Q: The target is an LSM domain-containing protein from Planctomycetota, possibly just one domain of it: MGRSVEESLVEELAGLVGRPVVLDTAGSVVYLGTLLKISGAGFWLGDADLHDTSEGHATKEGYILEAKNVGIRVNRKHLFVLRSAVISLSALEDVSDS

The starting antibody Fv, numbered sequentially along each chain, is: VH: EVQLVESGGGLVQPGGSLRLSCATSGFTFRLSVMSWVRQAPGKGLVWIGEVSANGNYVNYTPSLKDQFTISRDNAKNTLYLQMNSLRAEDTAVYYCTRSFQWFDDSEDFLMPYWGQGTLVTVSS VL: DIQMTQSPSSLSASVGDRVTITCRASQDVDNFVNWYQQKPGKAPKLLIYYADSLESGVPSRFSGSGSGTDFTFTISSLQPEDIATYYCQQLMGLYITFGQGTKLEIK

Structure prediction before any mutation:
């Protein structure tokens, strides 16, 4: 049912609040940080890294895996990310070592 | 029917502490972001802070952060406000409110539900 | 922090008048602004959400408009029961903030 699917999605997203997350985009930019708040307009991150992987050495996936293993390289205390900019959201701890 | 019922207000001496409770029913509390808002007599509304649905993060108005602790018990559908080191300017009506419920098609917007408030008076 | 500057702080108007209250946000809040009515001794009541959407059961004489930083709340024909204090609220920021309120009285 649409309501039961909606509740399951809400529960999954609510479970990410307070945890380090990855916000992936269509381009070369990735956002890492602690998910503080979900609003209708987007996502508030704390202790965040706004990172552009357009330089030629690291893949987005490699950068994310490094952050999982070594820690987020904080460059923003608070960061708001527009909902429309994000194509996926996942817990940093769930990133695979493939 | 949605209900939010605050309790625990009353008269308290300066420097004292008080714990407010907000008992809720009629909505999915464990999936809701919950807030406290206060209003001093004759003054405007001041948001104190909010607690995430899972209870893992509490977001306070910065000037109030050291004095207040917001917590929740999802098993009891109850929101709490611990107030410490109270001063006369903390005299206010304290409201419990639901500030956000993600993906509820009947309530896509924040804060349609407020309790009736509980009065805290800080006086010698 | 996003501050909401509401004006006027008070006003008097006659039954049937058009009443306009404004809020200015210190930063762009898109359309994430609500308007509340509060009658003496009562909790605030949501009237307008997302700048211009009327909450269920709210009379059509109430309306809102605006986006970005400038927002307007209008009562098209003031009624005696509209005596109240009105508040705007932004929902975009990390911290929620209200305007300081507008006390509306009948002449």
């Amino acid at each position: 049912m649409g309501r039961s699917v909606e509740e399951s999605l809400v529960e999954e997203l609510a479970g990410l609040v307070g945890r380090p997350v990855v916000l992936d985009t269509a381009g070369s930019v990735v956002y890492l940080g602690t998910l503080l708040k979900i609003s209708g307009a987007g996502f508030w991150l704390g202790d965040a890294d706004l990172h552009d992987t357009s330089e030629g050495h690291a893949t987005k996936e490699g950068y994310i895996l490094e952050a999982k293993n070594v820690g987020i390289r904080v460059n923003r205390k608070h960061l708001f990310v527009l909902r429309s900019a994000v194509i996926s959201l996942s817990a940093l701890e769930d990133v695979s070592d493939s | 029917e949605v209900q939010l019922v605050e309790s625990g207000g009353g008269l308290v001496q300066p420097g004292g502490s008080l714990r407010l409770s907000c008992a809720t029913s009629g909505f999915t509390f464990r999936l809701s972001v919950m807030s406290w808002v206060r209003q001093a007599p004759g003054k405007g509304l001041v948001w104190i802070g909010e607690v995430s649905a899972n209870g893992n993060y509490v977001n306070y108005t910065p000037s109030l952060k050291d004095q207040f602790t917001i917590s929740r018990d999802n098993a009891k559908n109850t929101l709490y406000l611990q107030m410490n080191s109270l001063r006369a300017e903390d005299t206010a009506v304290y409201y419990c409110t639901r500030s956000f419920q993600w993906f509820d098609d009947s309530e896509d917007f924040l804060m349609p539900y407020w309790g009736q408030g509980t009065l805290v008076t800080v006086s010698s | 922090d996003i501050q909401m500057t509401q004006s006027p702080s008070s006003l008097s108007a006659s039954v049937g008048d058009r009443v306009t209250i404004t809020c200015r946000a210190s930063q762009d809040v898109d359309n994430f602004v609500n308007w509340y009515q509060q009658k003496p001794g009562k909790a605030p009541k949501l009237l307008i959400y997302y700048a211009d959407s009327l909450e269920s059961g709210v009379p059509s004489r109430f309306s809102g408009s605006g986006s970005g930083t400038d927002f307007t709340f209008t009562i098209s024909s003031l009624q005696p029961e509209d005596i109240a204090t009105y508040y705007c609220q932004q929902l975009m920021g990390l911290y929620i903030t209200f305007g300081q309120g507008t006390k509306l009285e009948i002449k």

Where do they meet?

A: VH covers the target's helix around V10, E11 and A14, plus nearby V17. Both chains meet the stretch from L36 to A41, and VL extends to W44, H78 and F80. All structures and outcomes here are predicted, with no binding measured.

Q: What does the first round, VH S52→L in CDR-H2, do?

A: Computed binding goes down sharply. Serine sits against the target's V17, whereas with leucine the complex cannot be placed reliably. The spot may be too tight for a larger side chain.

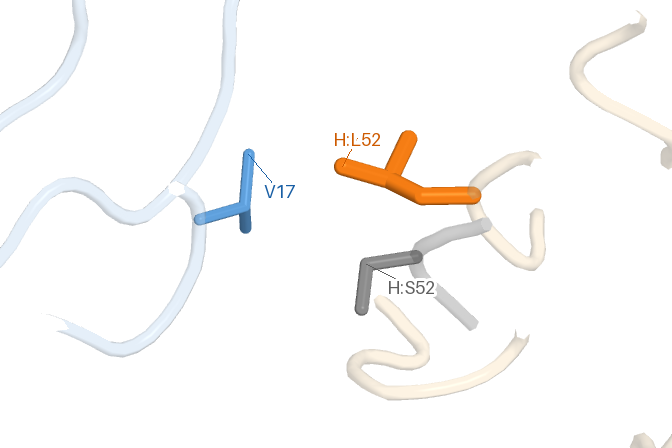
VH S52→L beside target V17, with the old side chain gray, the new one orange and target residues blue. These views use one predicted model apiece and draw its polar contacts as dashes; the discussion ignores those that don't recur across predictions.

Q: And VL L94→I, in CDR-L3?

A: The modelled interaction gets much weaker. Leucine nestles among the target's L36, K37, W44 and H78, and its backbone hydrogen-bonds to K37. Isoleucine yields no dependable pose, perhaps because branching next to the backbone spoils that fit.

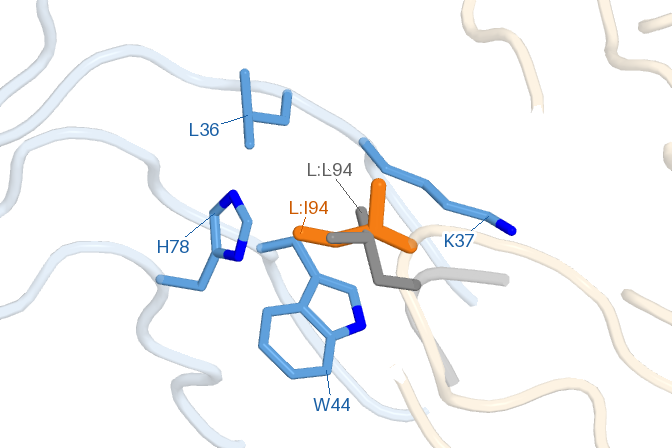
VL L94→I with target L36, K37, W44 and H78.

Q: What about VL L94→Y?

A: Computed binding again falls steeply, and the binding geometry is uncertain. With both a rearranged and an enlarged side chain faring poorly, this site seems to select for leucine's shape.

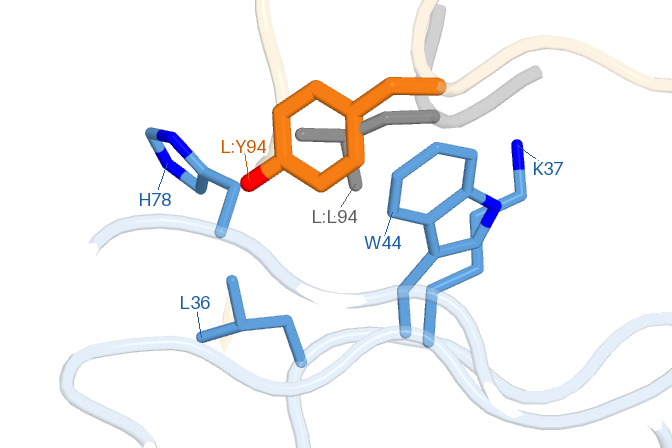
VL L94→Y with target L36, K37, W44 and H78.

Q: How does VH W102→D, in CDR-H3, fare?

A: Computed binding goes up, and this becomes the parent. Tryptophan lies across the target's V10, L13, I38, S39 and R83. Aspartate keeps only S39 but hydrogen-bonds to the backbone of G40, while VH L31 gains contact with target E7. A small polar anchor may suit this loop better than a broad ring.

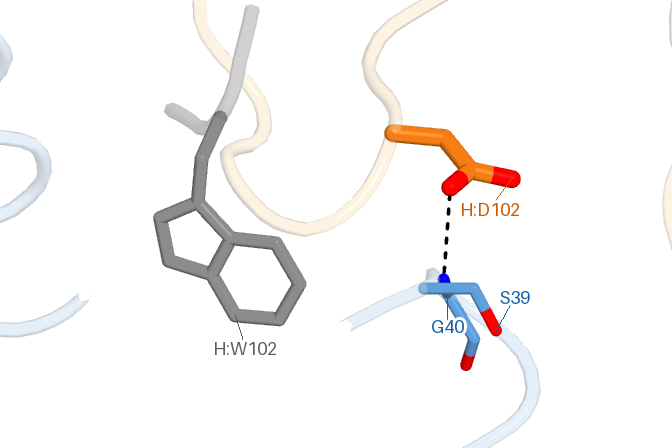
VH W102→D near target S39 and G40, with the old binder laid onto the new pose.

Q: Next is VH A53→M, in CDR-H2.

A: The modelled interaction weakens greatly. Alanine only grazes the target's A14. Methionine presses against it, but VH D102 loses its S39 contact and G40 hydrogen bond, suggesting that the added bulk shifts the antibody.

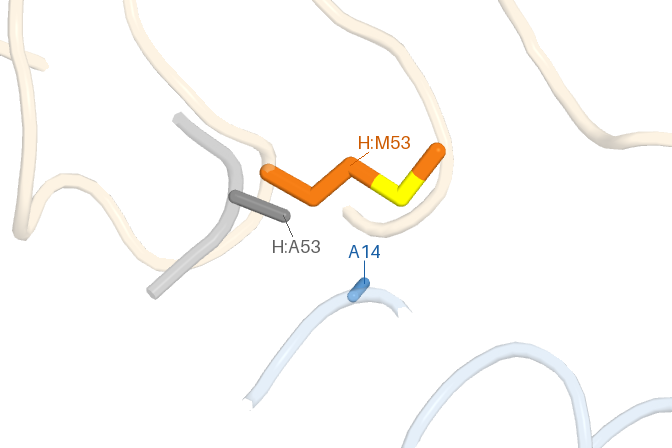
VH A53→M beside target A14.

Q: What happens with VH S106→I, in CDR-H3?

A: Computed binding is essentially unchanged, so the parent stays. Serine has no consistent partner, while isoleucine meets the target's E6 and V10. However, VH D102 trades its S39 contact and G40 hydrogen bond for simple packing on G40, and VL M92 leaves target A41. Gains and losses plausibly cancel.

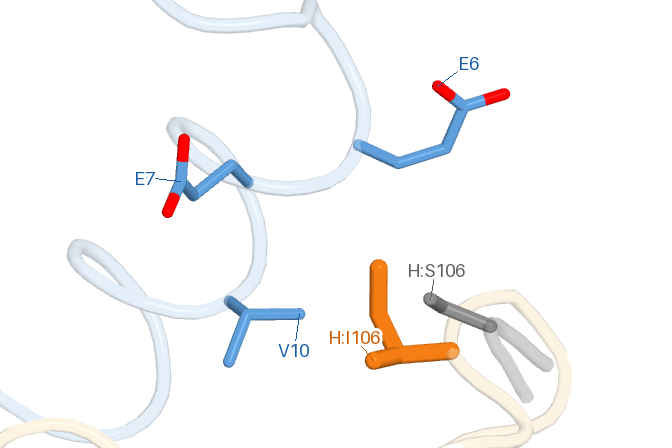
VH S106→I with target E6, E7 and V10.

Q: And VH D102→Y?

A: The modelled interaction gets weaker. Tyrosine rests on the target's V10, A14 and I38, giving up aspartate's hold on S39 and G40. As with tryptophan, aromatic packing here seems worth less than the polar anchor.

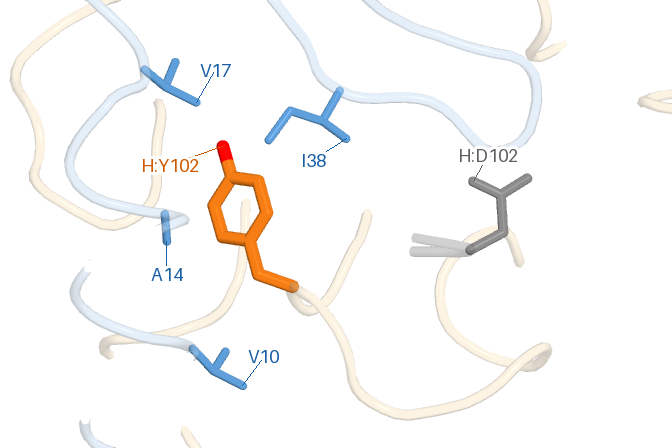
VH D102→Y with target V10, A14, V17 and I38, the old binder laid onto the new pose.

Q: What does VL G93→E do in CDR-L3?

A: It lowers computed binding. Glycine's backbone hydrogen-bonds to the target's K37. Glutamate loses that bond and merely brushes K37 and W44, forming no salt bridge, and VH D102 loses its bond to G40. The loop may need glycine's conformational freedom.

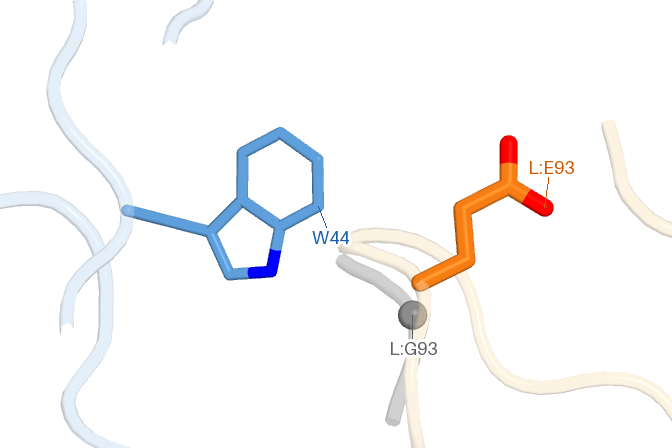
VL G93→E beside target W44.

Q: How about VH D104→E, in CDR-H3?

A: Computed binding goes down. Aspartate touches the target's V10, but glutamate finds no lasting contact, and new packing of VH D102 on G40 does not compensate. A longer acid probably has little to offer this hydrophobic spot on an acidic helix.

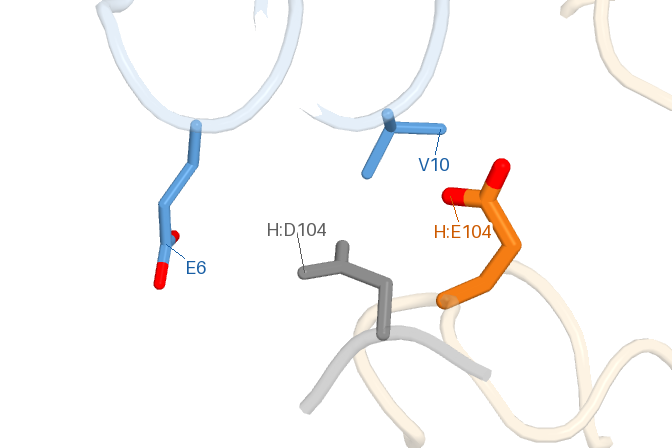
VH D104→E near target E6 and V10.

Q: And VH D102→N?

A: The modelled interaction becomes far weaker. Asparagine loses the target's S39 and G40 and only skims V10. Since it is nearly aspartate's size, the charge or the second acceptor oxygen may matter, although the contacts do not settle which.

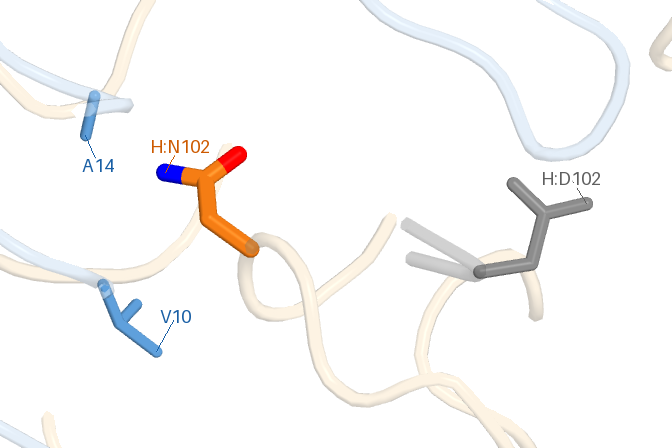
VH D102→N with target V10 and A14, the old binder laid onto the new pose.

Q: What comes of VL Y95→P, in CDR-L3?

A: A large drop in computed binding follows. Tyrosine has only marginal contact with the target's H78, yet proline leaves no trustworthy pose. Its rigid backbone may distort the neighboring VL residues 92 to 94.

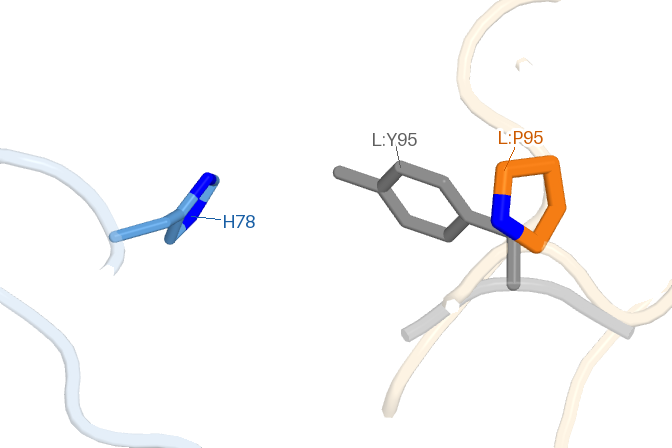
VL Y95→P near target H78, with the variant laid onto the earlier design's pose.

Q: What about VH Y57→V, in CDR-H2?

A: The modelled interaction gets stronger, making this the new parent. Tyrosine contacts the target's L36, while valine touches both L36 and V17. VH N59 gains a hydrogen bond to the L36 backbone, though VH D102 slips off S39. The compact hydrophobic side chain may let the loop settle closer.

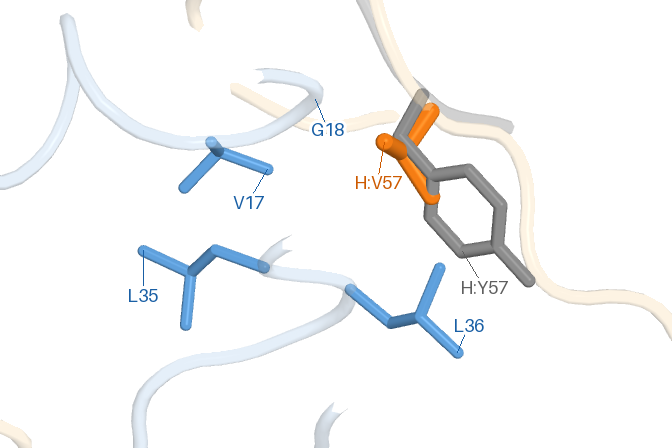
VH Y57→V with target V17, G18, L35 and L36.

Q: How does VH L31→Y, in CDR-H1, do?

A: Computed binding declines. Tyrosine keeps leucine's contacts with the target's E7, V10 and E11 and adds a hydrogen bond to E11, but VH F109 loses V10. That hydrophobic contact may be worth more than the added bond.

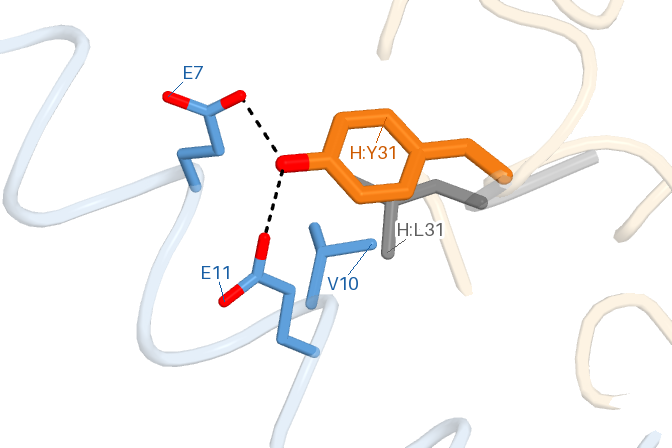
VH L31→Y with target E7, V10 and E11.

Q: And VH D104→Y?

A: Computed binding rises, and the mutation joins the parent. Aspartate touches only the target's V10, whereas tyrosine covers V10, L13 and I38 and hydrogen-bonds to the A14 backbone. VH F103 leaves V10, gaining target F43 and a backbone hydrogen bond to R83, and VH R30 adds a salt bridge to target E7. The ring apparently suits this hydrophobic patch better than either acid.

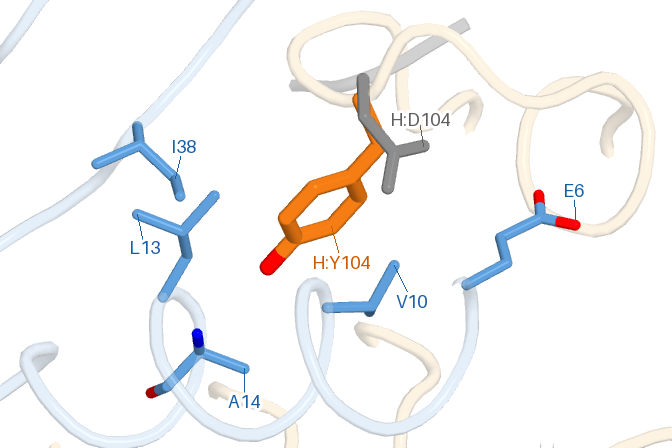
VH D104→Y with target E6, V10, L13, A14 and I38.

Q: What does VH S52→F do?

A: The modelled interaction gets much weaker. Phenylalanine keeps serine's contact with the target's V17 and reaches K37, but VH N56 loses its hydrogen bond to the V17 backbone, VH D102 leaves G40, and VH Y104 leaves I38. As with leucine, crowding is a likely cause.

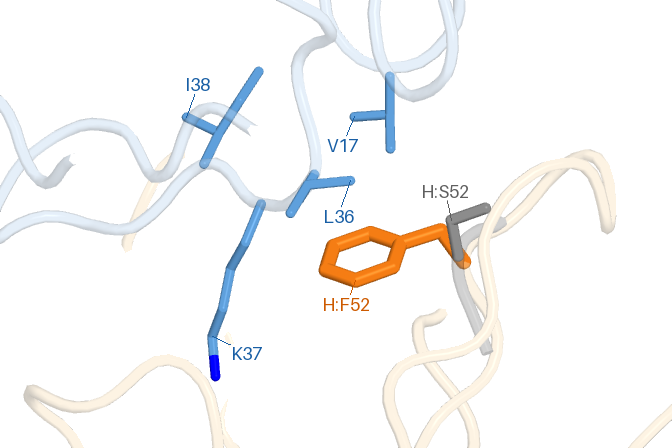
VH S52→F with target V17, L36, K37 and I38.

Q: Which design comes out best?

A: The one carrying VH W102→D, Y57→V and D104→Y. Its computed binding is far stronger than at the start, and its interface is predicted with confidence.

Its sequence is: VH: EVQLVESGGGLVQPGGSLRLSCATSGFTFRLSVMSWVRQAPGKGLVWIGEVSANGNVVNYTPSLKDQFTISRDNAKNTLYLQMNSLRAEDTAVYYCTRSFQDFYDSEDFLMPYWGQGTLVTVSS VL: DIQMTQSPSSLSASVGDRVTITCRASQDVDNFVNWYQQKPGKAPKLLIYYADSLESGVPSRFSGSGSGTDFTFTISSLQPEDIATYYCQQLMGLYITFGQGTKLEIK

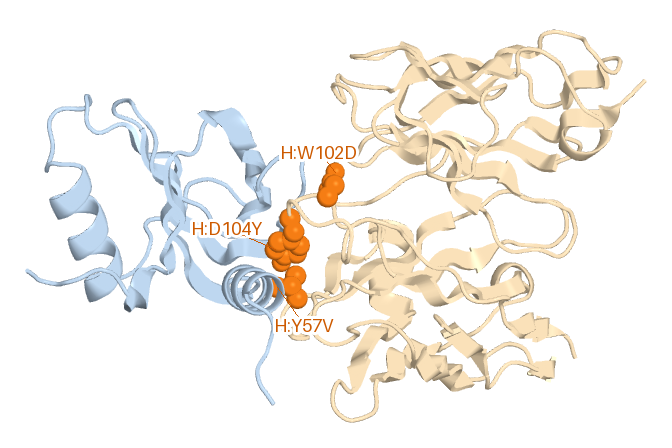
The final complex, with the target pale blue, the binder pale orange and side chains that differ from the start as orange spheres.

Q: What does this target want from a binder?

A: The predictions favor aromatic rings at VH 103 and 104 over the target's hydrophobic patch around L13 and I38, with aspartate at VH 102 bonding to the G40 backbone. They favor compact valine at VH 57 against V17 and L36, and leucine at VH 31 on the helix. In VL, G93 and L94 hold the target's K37 by backbone hydrogen bonds, with the leucine fitted against W44 and H78. Salt bridges from VH R30 to target E7 and E11, and from VH E50 to K37, complete the interface, though no round tests them.

The predictions disfavor bulk at VH 52 and 53, tyrosine at VH 31, rings or asparagine at VH 102, acids at VH 104, and every replacement tried at VL 93 to 95. An added contact is unlikely to help when it disturbs those already holding the interface together.